A phenylalanine sits on a helix of our target, a DUF721 domain-containing protein, with a leucine-rich stretch before it and polar side chains just after. Facing it is a 92-residue minibinder with four helices. Every structure and every shift in binding here comes from computation, not measurement.

Target: MAKSLGDVLQELLHQYGLAQRVKEFEAMNLWPEVVGEQVAKVSAACDVRDGCLYVEVTNSVWRNELYYMKPEIIAKINRKIGQNLIHDILLV

Starting binder: SEEKEKVFKDMEKALEKLAKKAKKNGNEPIAKLLEALLKLLKNDPEFRELAYKFAKKYIRATGKPSSSSLSPEEYLIVIVNAIKQYFRKLNQ

The predicted pose of the binder on its target:
């Protein structure tokens, strides 16, 4: 009986020590999905460091709106990832 | 374009290298997974486009000068994220 595709993938990521980095990149890639197309046009996730998602925002109105939406966005990202990876969003 | 084709070529080389290493180490399930991902990358236009978009995003986020600067392990991070997104879209 062969292992599932997911089991083999997890074993591969564990073997290379990449599980954390894969989830960090996933958090960045979830940004457009979580915030929607209009926000994604004026913002971009550019890094994850020390549990902080760095997001570049080019529109001051949306920068202010996103500041108040942080807890909801963080919760959505962490739920999709399946762990409490992100604890803050830094709007740069 | 020339840049896009180079990124594909570098991604394919990375998967080939990882698959050969897995075979050398006797890890047949991992080798088969990597060979399947390589076939998908070569033959599925929708997956190729996702992998390219994520490769470009990863290169930009890490400040690397080009696609040739990424290690095979870094390309694995890209490909795993592309797979997750690819199958997420199929389930919608």
């Amino acid at each position: 009986m062969a292992k599932s595709l997911g089991d083999v993938l997890q074993e591969l990521l564990h073997q290379y020590g990449l599980a954390q980095r894969v989830k960090e990149f996933e958090a960045m890639n979830l940004w457009p999905e979580v915030v929607g197309e209009q926000v994604a046009k004026v913002s971009a996730a550019c890094d994850v460091r020390d549990g902080c998602l760095y997001v570049e925002v080019t529109n001051s109105v949306w920068r202010n709106e996103l500041y108040y939406m942080k807890p909801e966005i963080i919760a959505k990202i962490n739920r999709k990832i399946g762990q409490n990876l992100i604890h803050d969003i830094l709007l740069v | 374009s020339e840049e896009k084709e180079k990124v594909f070529k570098d991604m394919e080389k990375a998967l080939e290298k990882l698959a050969k290493k897995a075979k050398k180490n006797g890890n047949e399930p991992i080798a088969k997974l990597l060979e399947a991902l390589l076939k998908l990358l070569k033959n599925d236009p929708e997956f190729r486009e996702l992998a390219y978009k994520f490769a470009k995003k990863y290169i930009r986020a890490t400040g690397k000068p080009s696609s040739s600067s990424l290690s095979p392990e870094e390309y694995l991070i890209v490909i795993v994220n592309a797979i997750k997104q690819y199958f997420r879209k199929l389930n919608q």

That phenylalanine is the target's F25, which binder helices 3 and 4 both touch. Each mutant alters the incumbent, meaning the best binder so far, and its changes carry forward only if it takes over.

## Mutant 1

Q: Which way does L33A/L76M/R88E shift affinity?

A: Downward; predicted affinity drops. On helix 2, L33 covers the target's L5, V8 and L9, whereas alanine reaches only V8. On helix 4, M76 loses target L18, and E88 gives up the salt bridge to target E26. Lost packing and lost charge pairing may both contribute.

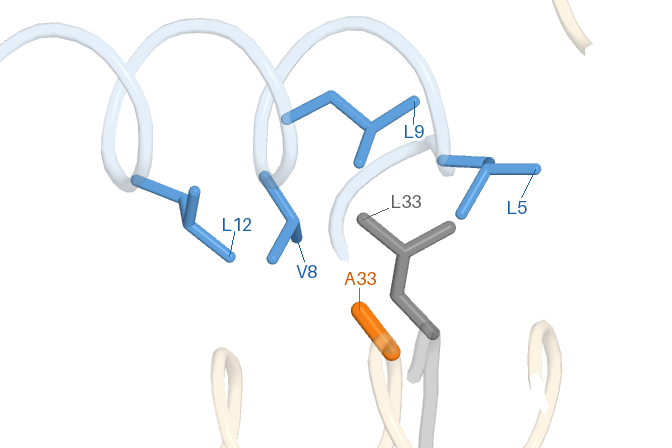
L33A beside target L5, V8, L9 and L12, with the old side chain gray, the new one orange and target residues blue. These views use one predicted model apiece and draw its polar contacts as dashes; the text goes by what most predictions agree on, which may be fewer bonds.

## Mutant 2

Q: Does L33I/A61Q/I77Y cost us any binding?

A: Yes, the predicted loss is large, and no reliable bound arrangement emerges. In the incumbent, I77 on helix 4 nestles among target L18, R21, V22 and F25. Tyrosine may be too bulky there, though the other changes could share the blame.

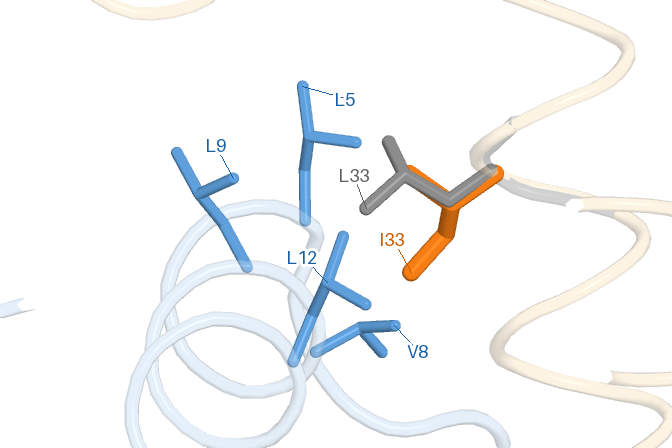
L33I overlaid on the earlier pose, near target L5, V8, L9 and L12.

## Mutant 3

Q: Would ordering E2K/F8L/N81S give me a better binder?

A: No, it is expected to be worse. Binder positions 2 and 8 make no lasting target contact. On helix 4, N81 hydrogen-bonds to target N29 and the backbone of V22 and E26, while the shorter serine only rests against F25, a plausible source of the loss.

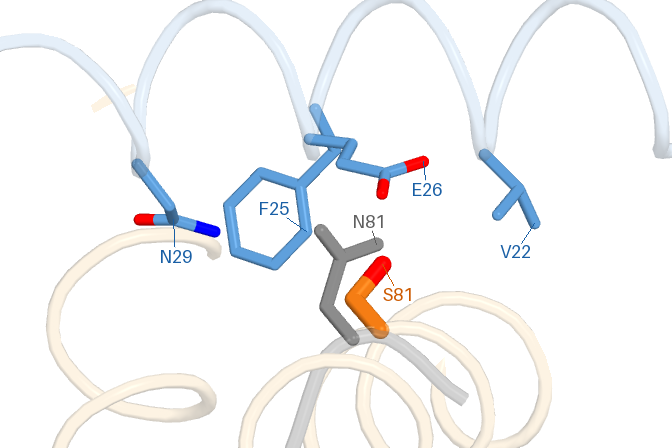
N81S with target V22, F25, E26 and N29.

## Mutant 4

Q: What is the effect of N25Q/F54Y/E73P?

A: Favourable: modelled binding improves, and this becomes the incumbent. The longer Q25 on helix 1 gains a hydrogen bond to target Q15. Y54 keeps the packing against target F25 and N29, and P73 meets target Y16 and L18 without glutamate's charge, which may suit those greasy neighbours. Any of these could help, even as the bond from binder N81 to target N29 disappears.

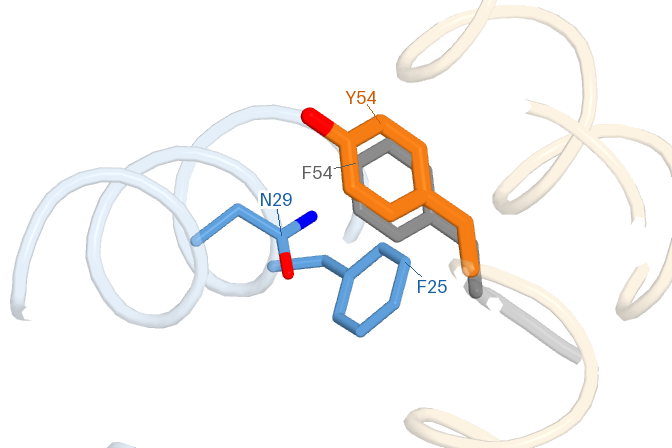
F54Y with target F25 and N29.

## Mutant 5

Q: In which direction does N27I/I30V/Y54M move affinity?

A: Steeply downward, by prediction. Loop residue 27 loses its slight touch on target E11, and V30 trades target E11 for V8 while keeping L12. M54 still meets target F25 and N29, but its helix 3 neighbours K57 and Y58 lose their hydrogen bonds to the target. Perhaps the aromatic ring helps position them.

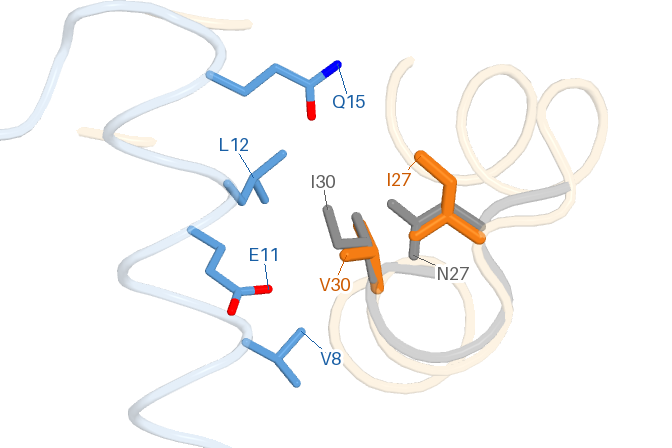
I30V and N27I with target V8, E11, L12 and Q15.

## Mutant 6

Q: Do we pay for K57L/I77K/K84R in binding?

A: Yes, computed binding falls sharply, and the complex cannot be placed with confidence. Leucine cannot reproduce K57's hydrogen bonds to target N29 and the M28 backbone, and lysine at binder position 77 would bring a positive charge near target R21. R84 could in principle still pair with target E26.

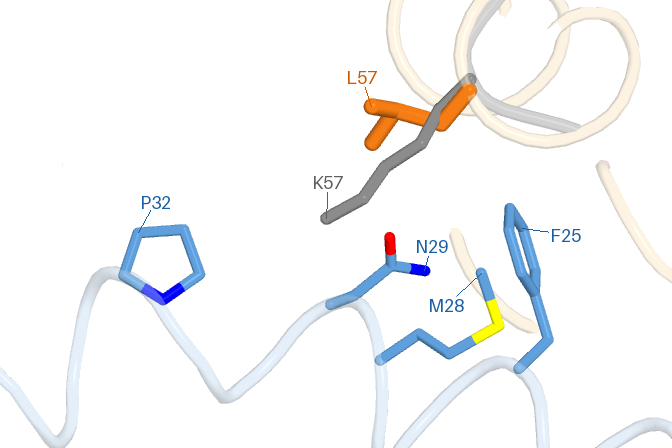
K57L overlaid on the earlier pose, near target F25, M28, N29 and P32.

## Mutant 7

Q: Is I77W/V78M/N81I a better binder to order?

A: No, it is predicted to be far worse, with no trustworthy docking. Tryptophan may overfill the space I77 occupies, and I81 has no amide to bond with the backbone of target V22 and E26. Their effects cannot be separated from that of V78M.

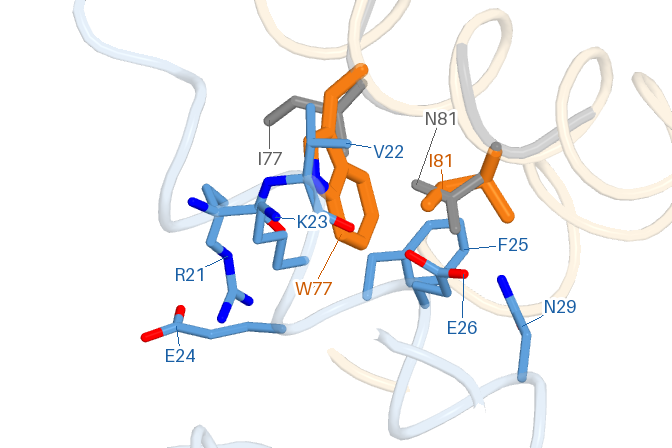
I77W and N81I overlaid on the earlier pose, near target R21 through E26 and N29.

## Mutant 8

Q: How does A61F/P73I/N81Y affect binding?

A: Unfavourably: predicted binding suffers. F61 on helix 3 spreads over target F25, M28, A45 and C46, but I73 loses target L18 and Y81 forfeits asparagine's backbone hydrogen bonds. Binder I77 also leaves target F25, so the new rings may be displacing useful packing.

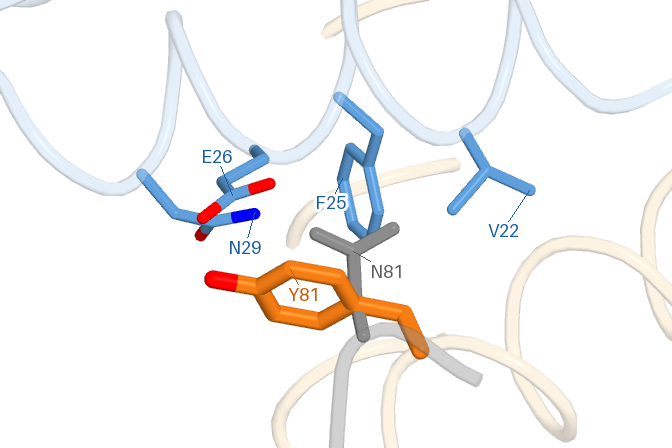
N81Y with target V22, F25, E26 and N29.

## Mutant 9

Q: Where does P29E/Y54F/N81S send affinity?

A: Downward, by a wide computed margin. E29 on helix 2 forms a salt bridge with target K3 but sits close to the like charge of E11. F54 keeps the same partners, while S81 again sheds hydrogen bonds. Repulsion and lost bonds may outweigh the new bridge.

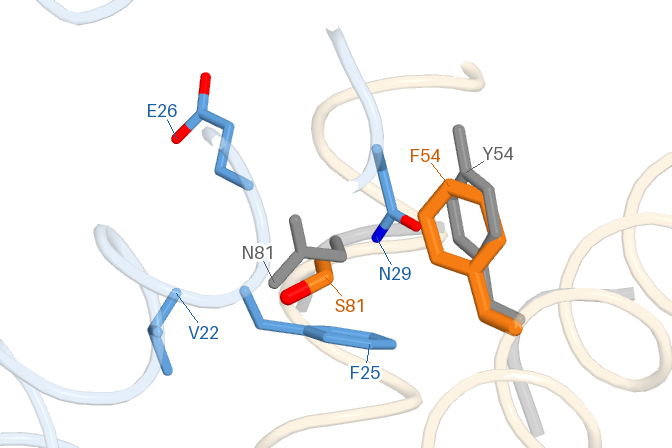
N81S and Y54F with target V22, F25, E26 and N29.

## Mutant 10

Q: Does K21Y/I77L/K84N carry a binding cost?

A: Yes, a heavy one is predicted, and the binder's placement becomes uncertain. N84 lacks the charge for a salt bridge to target E26. Leucine keeps binder position 77 hydrophobic but branches differently, so shape might matter there, although this mutant does not isolate it.

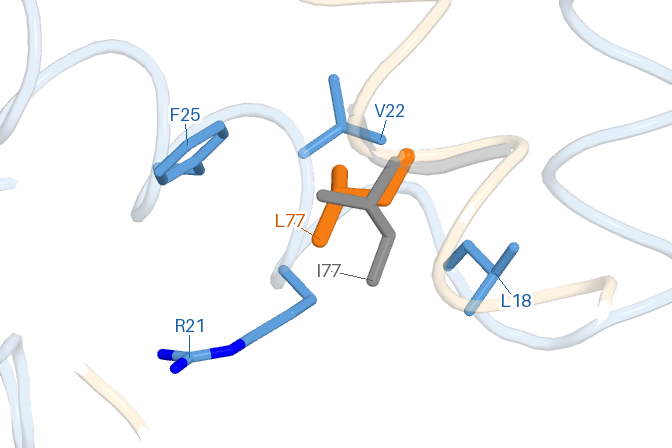
I77L overlaid on the earlier pose, near target L18, R21, V22 and F25.

## Mutant 11

Q: Would L18K/I30F/A61V beat the binder I have now?

A: No, expect a much worse one. On helix 1, L18 lies against target Y16, which lysine only grazes. F30 retains target L12, but binder L34 loses it, P29 leaves target V8, and Q25 loses its bond to target Q15. The ring may crowd this patch, and V61's contact with target C46 does not appear to compensate.

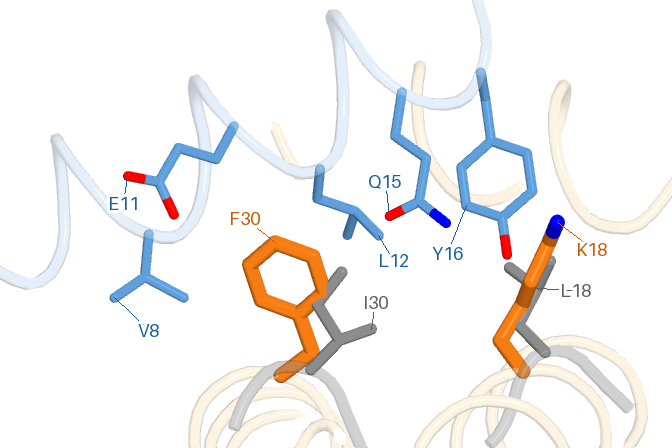
I30F and L18K with target V8, E11, L12, Q15 and Y16.

## Mutant 12

Q: What does L18Q/K21R/N81Q do to binding?

A: The computed effect is strongly unfavourable. Q18 adds a hydrogen bond to target Y16, while binder R21 stays peripheral. Q81 touches target F25 and N29 but misses the backbone bonds, and binder L76 loses target L12. The longer amide at 81 may fit poorly.

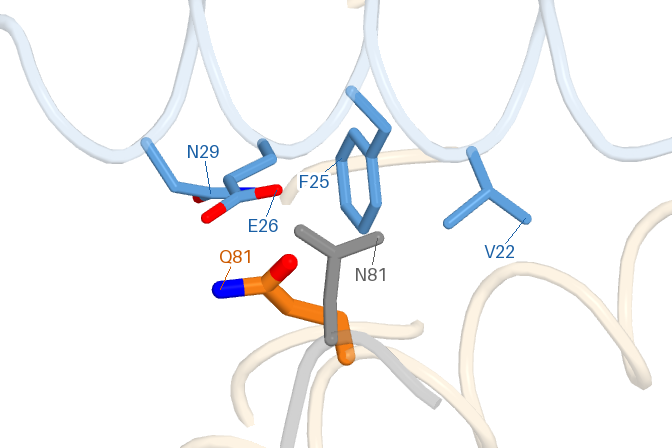
N81Q with target V22, F25, E26 and N29.

## Mutant 13

Q: Which way does affinity go with A61S/N81A/I83F?

A: Upward; predicted affinity rises, giving a new incumbent. F83 on helix 4 reaches target L5, where isoleucine has no steady partner, and S61 remains marginal. A81 keeps only target F25, so the backbone hydrogen bonds are dispensable in this combination. Added packing, including binder K84 against target L9 and E26, may compensate.

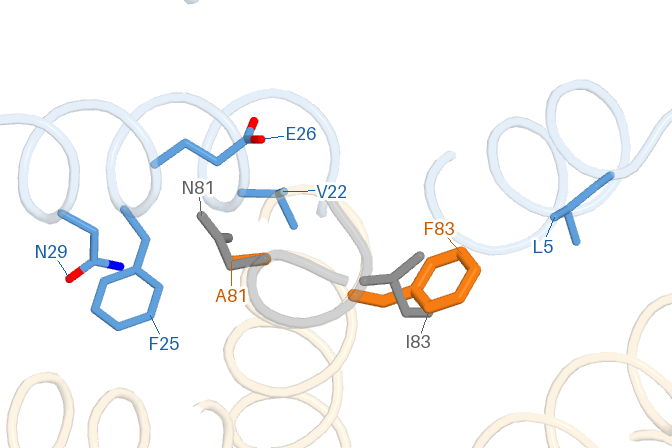
N81A and I83F with target L5, V22, F25, E26 and N29.

## Mutant 14

Q: Does E2K/Y54F/A81S cost us anything?

A: Yes, modelled binding weakens. K2 stays off the interface, and F54 and S81 keep their predecessors' partners, including target F25. Binder R88 loses a salt bridge to target E33, but contacts at the changed positions do not explain the result.

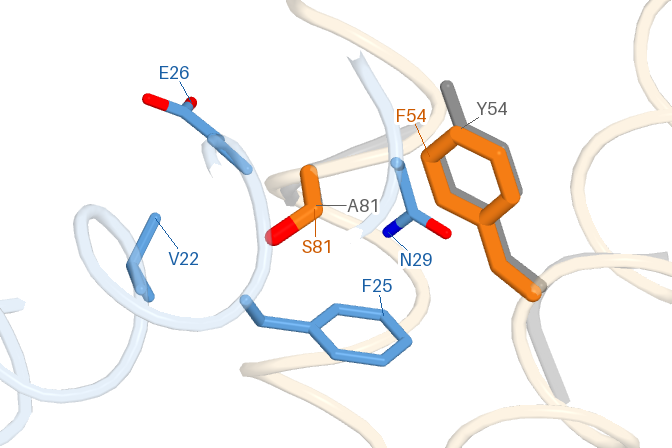
Y54F and A81S with target V22, F25, E26 and N29.

## Mutant 15

Q: Would an order for P29D/I30Q/K57N bring a better binder?

A: Yes, by prediction, and it takes over as incumbent. Q30 still lies against target L12 and adds a hydrogen bond to Q15, which may suit this boundary between oily and polar surface. D29 keeps target V8, while N57 retains the bond to target N29 but releases F25 and M28. The credit belongs to the set.

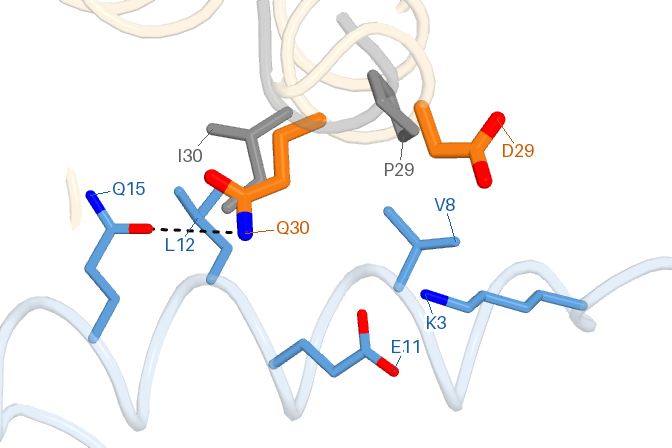
I30Q and P29D with target K3, V8, E11, L12 and Q15.

## Mutant 16

Q: How would you characterise the effect of K21Q/D29W/A81Y?

A: Very unfavourable: predicted binding suffers badly. Q21 only brushes target Y16, W29 adds target E11, and Y81 extends to target E26 and N29. Yet binder L33, P73 and L76 lose target L5, Y16 and L13 respectively, suggesting that the large rings disturb the wider fit.

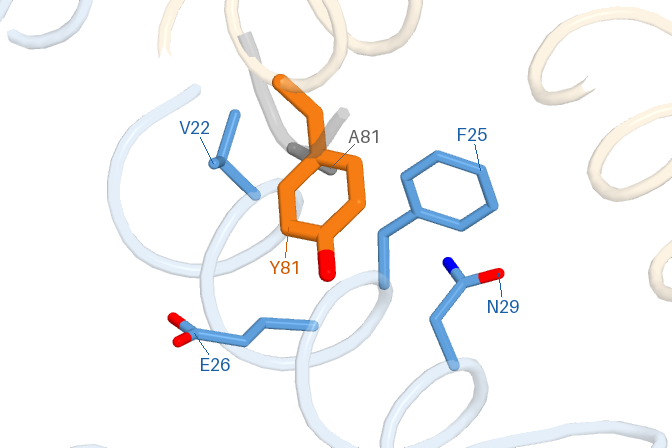
A81Y with target V22, F25, E26 and N29.

## What this target wants

The best design is mutant 15, which accumulates N25Q/F54Y/E73P, A61S/N81A/I83F and P29D/I30Q/K57N. It is predicted to bind far better than the start, with a confidently modelled interface.

Final binder: SEEKEKVFKDMEKALEKLAKKAKKQGNEDQAKLLEALLKLLKNDPEFRELAYKYAKNYIRSTGKPSSSSLSPPEYLIVIVAAFKQYFRKLNQ

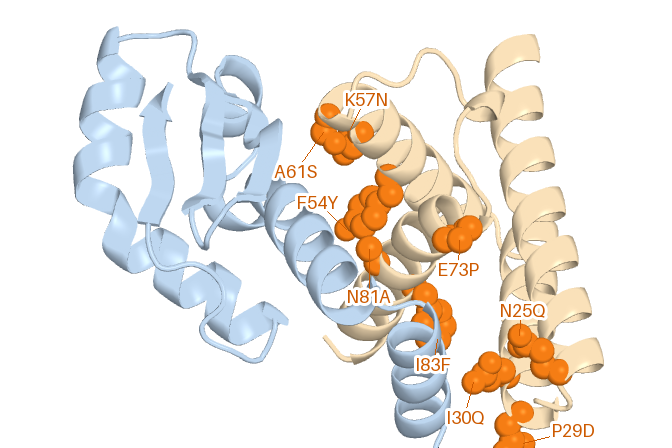
The final complex, with the target pale blue, the binder pale orange and side chains that differ from the start as orange spheres.

The predictions favour a hydrophobic centre built on binder helix 4. There, L76, I77 and V80 cover the target's leucine-rich stretch through to F25, and F83 reaches target L5. Binder L18, L33 and L34 extend the greasy surface, while the rings of Y54 and Y58 meet target F25.

Around that centre, they favour matched polar partners: binder Q25 and Q30 for target Q15, N57 for target N29, and positively charged K84 and R88 for target E26. At binder position 81, the successful designs carry alanine or asparagine; mutants with serine, glutamine, isoleucine or tyrosine there all fare worse.

Because the changes come in groups, the cautions are inferences. The predictions argue most for keeping I77, since every mutant replacing it lacks a reliable bound arrangement. They also discourage shrinking L33, removing the positive charges facing target E26, and putting large rings at binder positions 29, 30 or 81, where extra bulk comes with lost packing elsewhere.